The target is a zinc/iron-chelating domain-containing protein from Gammaproteobacteria.

Target sequence: MTRQCQPCTACCDGWVQITVKGCEAYPGHPCPHSTGQGCDDYENRPVNPCRNFECAWIKQGSRLPDDFRPDECGALVIDHVLTWEGLVVDLAVPVGREIPEKTLNWLMQEAEKKMRPLIYQMQDPEVDELEKNPLTLAYGPPAFQQWVMQQQAEGRKLW

Starting nanobody, numbered sequentially along the chain: QGQLVESGGGLVQPGGSLRLSCADAGSSFFTFYTGWYRQAPGKERELVARIANNGNIRYADFVKGRFTISRDNAKSTLYLQMNSLKPEDTAMYYCAKEVLPGPHRKYTYWGQGTRVTVSA

All structures and binding outcomes described here are computed, and none has been tested by experiment.

The first candidate has leucine in place of Asn54 in the binder's CDR2 loop and arginine in place of His104 in CDR3. Predicted binding is reduced. One mutation replaces a polar amide with hydrocarbon, and the other adds a long, positively charged side chain. Neither this candidate nor the starting design can be placed reliably on the target, so contacts cannot explain the result. The starting design remains the running best.

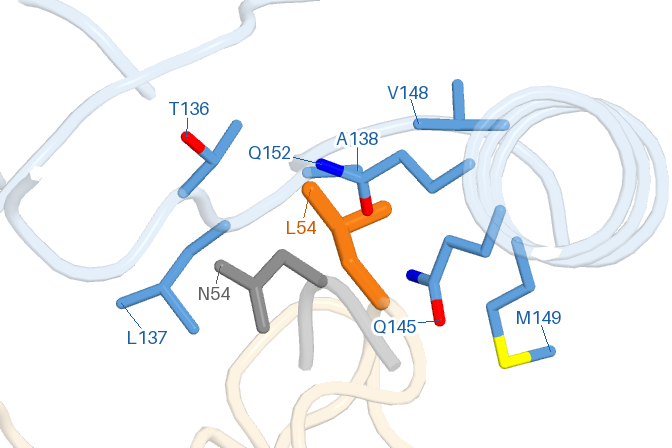
Leucine (new side chain, orange) in place of Asn54 (old side chain, gray, overlaid on the new pose), with target Thr136, Leu137, Ala138 and Met149 among the residues in blue. Here and below, any dashes link polar atoms that lie close in one sampled model; a bond that most other predictions lack is treated as absent in the text.

With threonine in place of Asn54, the nanobody is a poorer predicted binder. Threonine can still form hydrogen bonds, but it branches close to the backbone and has a shorter reach. Polarity alone may therefore be insufficient here, although the binding geometry remains uncertain.

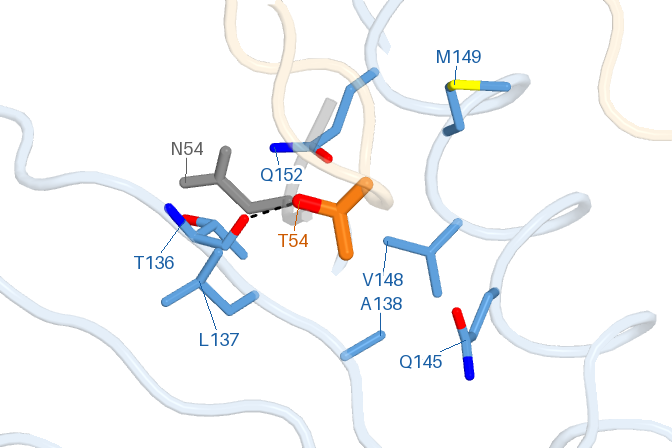
Threonine in place of Asn54, with the old binder overlaid on the new pose, near target Thr136, Leu137, Ala138 and Gln152.

Glycine in place of Phe30, in CDR1, is computed to be unfavorable. Glycine removes the side chain and gives the backbone more freedom, which generally raises the cost of ordering a loop. Without a dependable model of the complex, either effect could be responsible.

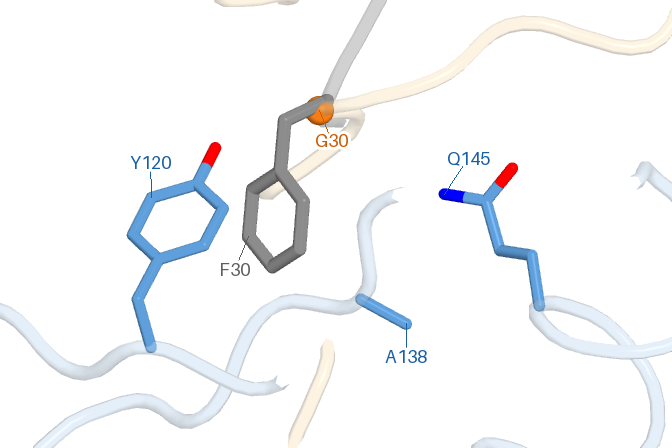
Glycine in place of Phe30, with the old binder overlaid on the new pose, beside target Tyr120, Ala138 and Gln145.

The next candidate combines lysine in place of Phe32 in CDR1 with glycine in place of Asn54. Its predicted binding is reduced. An aromatic ring gives way to a charge while CDR2 loses an amide. The two effects cannot be separated, and no trustworthy contacts are available.

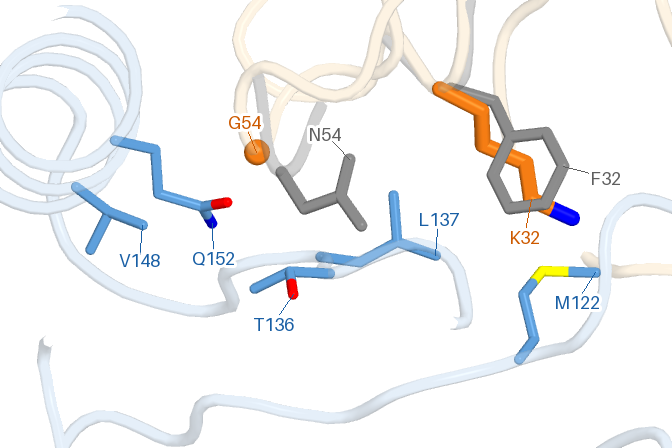
Lysine in place of Phe32 and glycine in place of Asn54, with the old binder overlaid on the new pose, near target Met122, Thr136 and Leu137.

Isoleucine in place of Asn53, in CDR2, gives a poorer predicted binder. The new side chain can neither donate nor accept a hydrogen bond. That loss is a plausible cause, though the placement is too uncertain to confirm it.

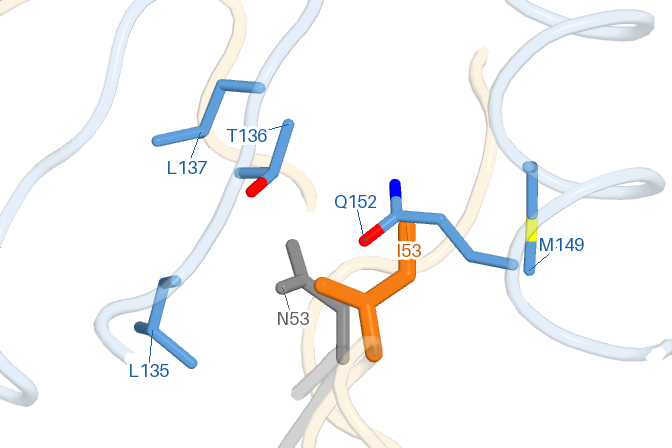
Isoleucine in place of Asn53, with target Leu135, Thr136, Leu137, Met149 and Gln152.

Farther along CDR2, isoleucine in place of Asn56 reduces predicted binding. A bulky, branched residue may fit this part of the loop less well than asparagine, but there is no reliable interface against which to check the idea.

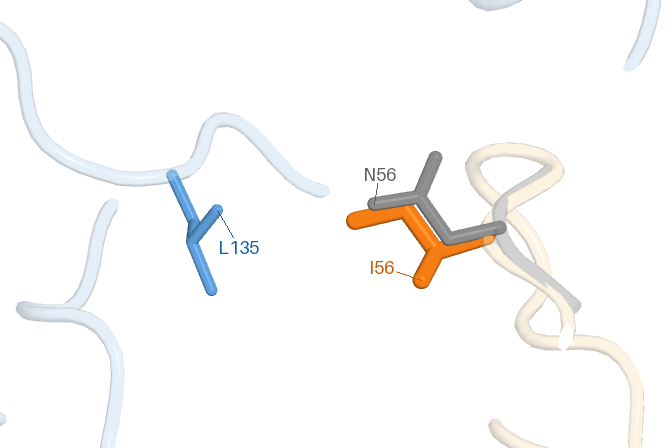
Isoleucine in place of Asn56, with the old binder overlaid on the new pose, near target Leu135.

Glycine in place of Arg50, at the start of CDR2, is computed to be unfavorable. The binder gives up a positive charge and a long side chain able to reach acidic partners. Its orientation on the target is unresolved, so this comparison identifies no particular lost interaction.

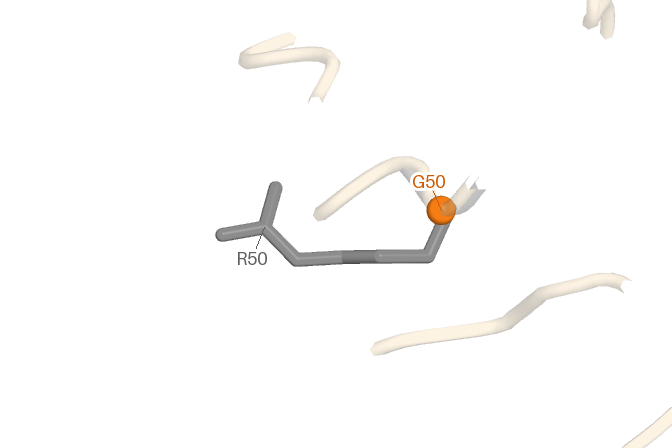
Glycine in place of Arg50, with the old binder overlaid on the new pose and no target residue close enough to draw.

A candidate with histidine in place of Asn56 is a poorer predicted binder. Unlike isoleucine, histidine retains hydrogen-bonding groups. Both are larger than asparagine, which suggests that bulk is unwelcome here, although neither yields a well-defined complex.

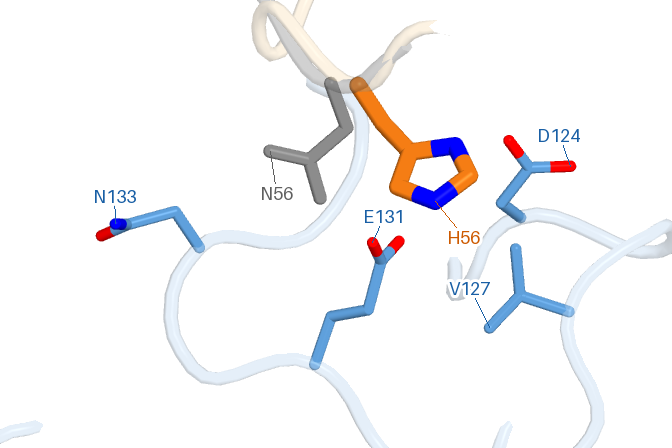
Histidine in place of Asn56, with target Asp124, Val127, Glu131 and Asn133.

With serine in place of Phe30, predicted binding is reduced. Contacts again offer no explanation. Together with the glycine result, this suggests that a very small residue supplies too little at position 30.

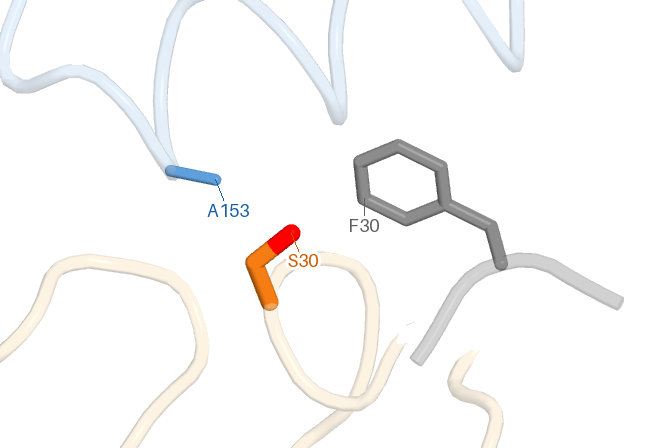
Serine in place of Phe30, with the old binder overlaid on the new pose, near target Ala153.

Proline in place of Phe29, in CDR1, is computed to be unfavorable. Proline removes an aromatic surface, restricts the backbone and eliminates its NH donor. The modeled complex is too uncertain to distinguish these effects, and the running best is still the starting design.

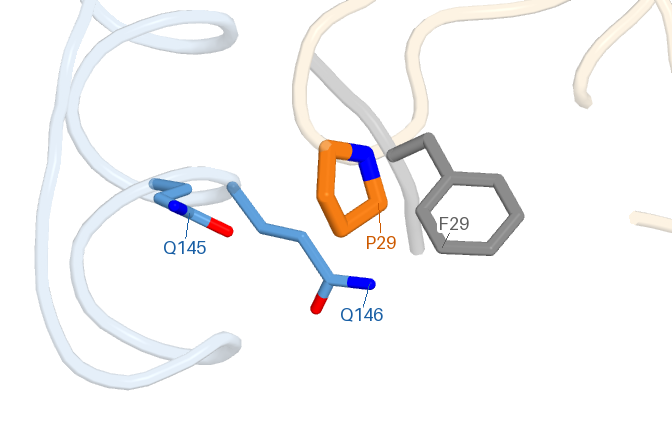
Proline in place of Phe29, with target Gln145 and Gln146.

The next candidate has threonine in place of Ser28, in CDR1. Predicted binding is improved. The nanobody now takes a well-defined position on the target, in which Thr28 only grazes Gln145 on a target helix. So light a contact does not explain the gain. Threonine keeps the hydroxyl of serine and adds a methyl branch, which may help by limiting the shapes the loop can adopt. This candidate becomes the running best, and Thr28 is carried forward.

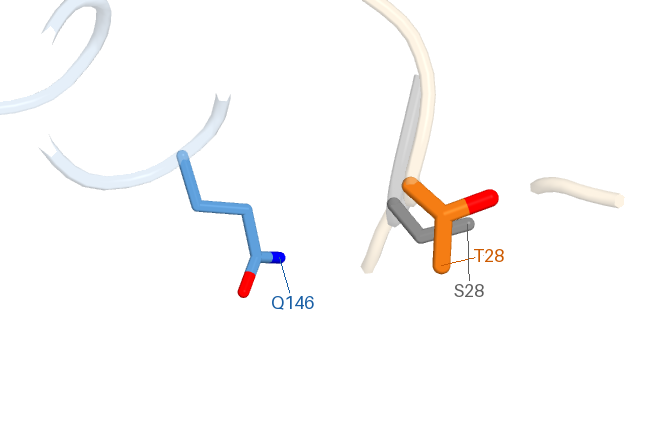
Threonine in place of Ser28, with target Gln146.

On this background, asparagine in place of Tyr33, in CDR1, makes a poorer predicted binder. In the running best, the tyrosine hydrogen-bonds to Asp124 and lies against both Asp124 and Glu126, in an acidic loop of the target. After the mutation the binder can no longer be placed reliably. Asparagine is polar too, but it probably lacks the length and the broad ring needed to make the same contacts. Tyr33 stays.

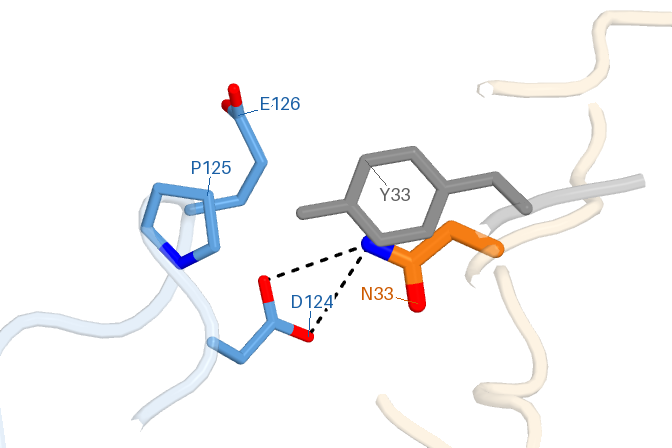
Asparagine in place of Tyr33, with target Asp124, Pro125 and Glu126.

Leucine in place of Asn53 is then paired with histidine in place of Asn56. Predicted binding is greatly reduced. In the running best, Asn53 rests against target Leu135 and hydrogen-bonds to the backbone of target Thr136, both in a strand, while Asn56 hydrogen-bonds to target Glu131. The double mutant has no dependable binding geometry.

An accessible strand backbone offers polar groups that an amide can satisfy and a hydrocarbon cannot, which would account for both the leucine and the isoleucine results at position 53. However, His56 is computed to be unfavorable by itself in the starting design, so the loss cannot be assigned to leucine alone. Neither mutation is kept.

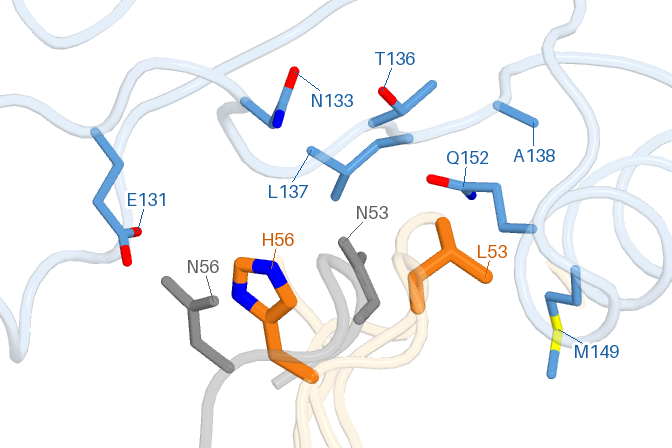
Leucine in place of Asn53 and histidine in place of Asn56, with target residues including Glu131, Asn133, Thr136 and Leu137.

Another candidate pairs asparagine in place of Phe30 with glycine in place of Asn56, and it is a better predicted binder. Phe30 lies across the target's strand residues Thr136, Leu137 and Ala138 and also touches its Gln145, Val148 and Met149. Asn30 covers less surface, keeping contact with Leu137 and Ala138, but adds a hydrogen bond to the Ala138 backbone. Gly56 gives up the bond to target Glu131 and makes no persistent contact. Elsewhere, the binder's Phe32 comes to rest against target Leu135.

A well-placed backbone hydrogen bond may compensate for the lost aromatic surface, and glycine or serine at position 30 would presumably be unable to reach the same partner. Glycine at position 56 may suit the loop in a way that the larger isoleucine and histidine do not. Neither mutation is tested alone, so the credit belongs to the pair, and both join Thr28 in the running best.

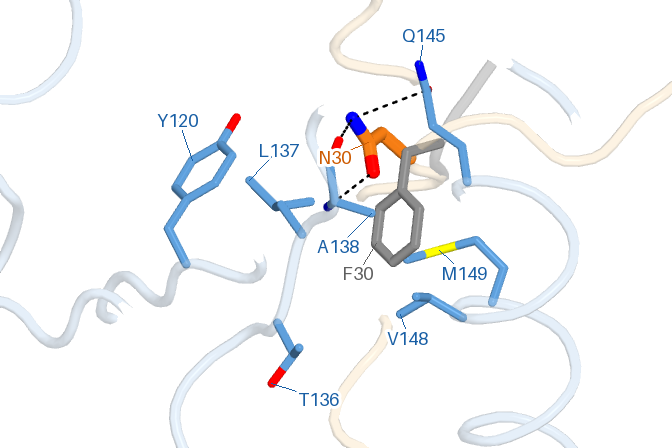
Asparagine in place of Phe30, with target Tyr120, Thr136, Leu137, Ala138, Gln145, Val148 and Met149.

Serine in place of Phe29, together with glycine in place of Asn30, is computed to be strongly unfavorable. Before the change, Phe29 sits against the target's helical Pro142 and Gln145, and Asn30 engages the target strand at Leu137 and Ala138. Afterward the position of the binder is uncertain. Shrinking two neighboring side chains probably weakens the hold of CDR1 on helix and strand at once, though the share of each is unknown. The running best keeps Phe29 and Asn30.

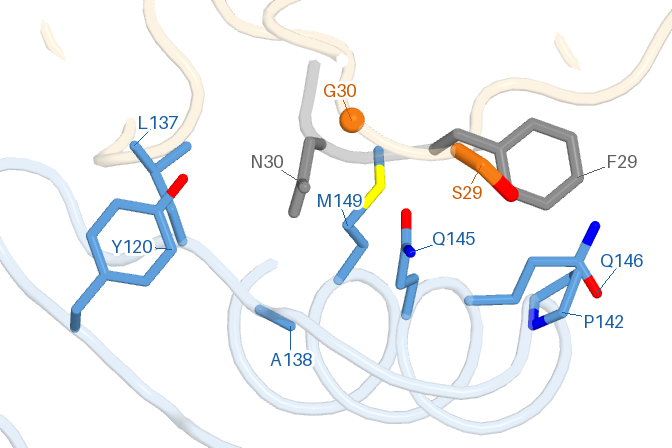
Serine in place of Phe29 and glycine in place of Asn30, with target residues including Leu137, Ala138, Pro142 and Gln145.

With glutamate in place of Tyr33, the nanobody is a much poorer predicted binder. The tyrosine's hydrogen bond to target Asp124 and its contacts with Asp124 and Glu126 are removed, and no reliable arrangement takes their place. Like asparagine, glutamate lacks the ring. It would also bring a negative charge toward two target carboxylates, so repulsion is a likely additional cost. The mutation is discarded.

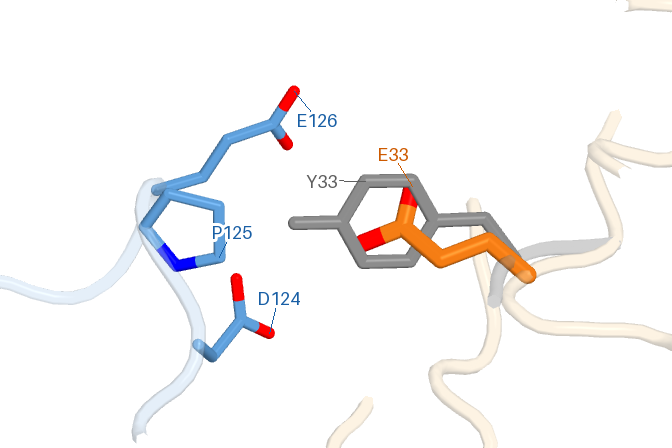
Glutamate in place of Tyr33, with the variant overlaid on the earlier design's pose, beside target Asp124, Pro125 and Glu126.

Next comes leucine in place of Phe32. Predicted binding is greatly improved. The phenylalanine presses against target Met122, Leu135 and Leu137, whereas the leucine only brushes the two target leucines. The added contacts appear elsewhere: Thr28 now lies against target Pro142 and forms a backbone hydrogen bond with target Gln145, and Asn53 gains packing against target Thr136.

A reasonable inference is that the smaller side chain lets the neighboring loops settle more closely while remaining compatible with a nonpolar patch. The earlier lysine would suit such a patch less well, although it is tested only alongside another mutation. A residue can thus make less contact itself and still improve the predicted interface as a whole. Leu32 enters the running best.

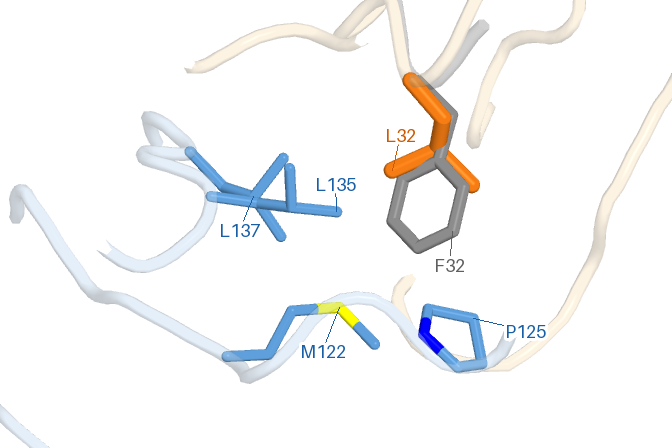
Leucine in place of Phe32, with target Met122, Pro125, Leu135 and Leu137.

Proline in place of Lys106, in CDR3, leaves predicted binding essentially unchanged. Neither residue makes a lasting contact with the target, which may explain why so different a side chain is tolerated. The binder's Leu100 does lose its contact with target Leu137, but with no clear net effect. The running best retains Lys106.

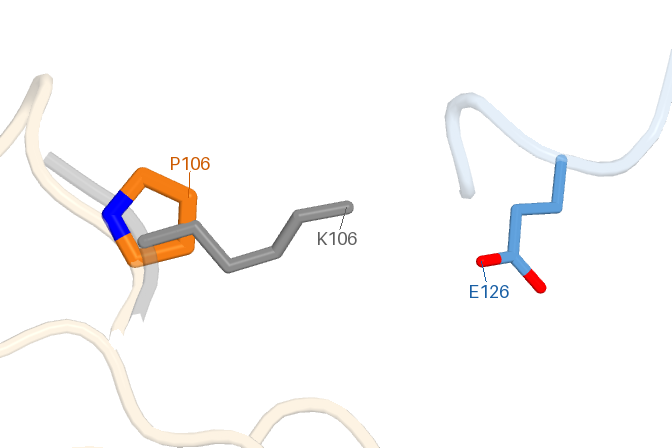
Proline in place of Lys106, with target Glu126.

The best design overall has threonine in place of Ser28, asparagine in place of Phe30, leucine in place of Phe32 and glycine in place of Asn56. It is a far better predicted binder than the starting nanobody, and its interface is modeled with confidence.

Its sequence is: QGQLVESGGGLVQPGGSLRLSCADAGSTFNTLYTGWYRQAPGKERELVARIANNGGIRYADFVKGRFTISRDNAKSTLYLQMNSLKPEDTAMYYCAKEVLPGPHRKYTYWGQGTRVTVSA

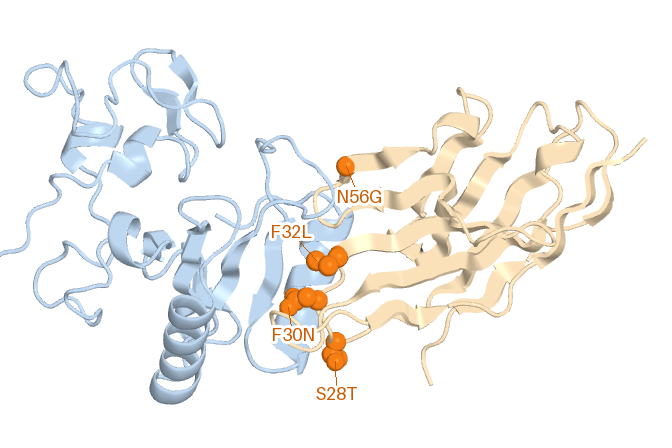
The whole final complex, with the target in pale blue, the binder in pale orange and the side chains that differ from the start as orange spheres.

The predictions favor a binder that meets the target strand from Leu135 to Ala138 with both hydrogen bonds and moderate packing. Asparagines at binder positions 30 and 53 bond to its backbone while resting against its residues. Between them in sequence, position 32 does better with leucine than with phenylalanine. Asparagine is also preferred at position 54, where it hydrogen-bonds to target Glu131 and the backbone of Asn133 and touches Leu135. Glycine is accommodated at position 56, at least alongside Asn30.

At the target's acidic loop, the predictions favor Tyr33 for its ring and hydroxyl, and Arg50, which forms salt bridges with target Asp124 and Glu126. Beside the target helix bearing Pro142 and Gln145, they favor threonine at position 28 and keeping Phe29, although that ring is not among the main contacts of the final model. CDR3 extends the interface, with Leu100, Pro103 and His104 against target Leu137, Met108 and Glu101, respectively, and framework Asn73 meets target Ala153 and Glu154. None of these four binder residues is mutated alone. The binder's Glu98 sits near the like charge of target Glu126, a possible liability that is also untested.

For predicted binding, the changes to avoid are hydrocarbon side chains at positions 53 and 54, added bulk at 56, very small residues at 30, loss of the arginine at 50, and a short or acidic replacement for Tyr33.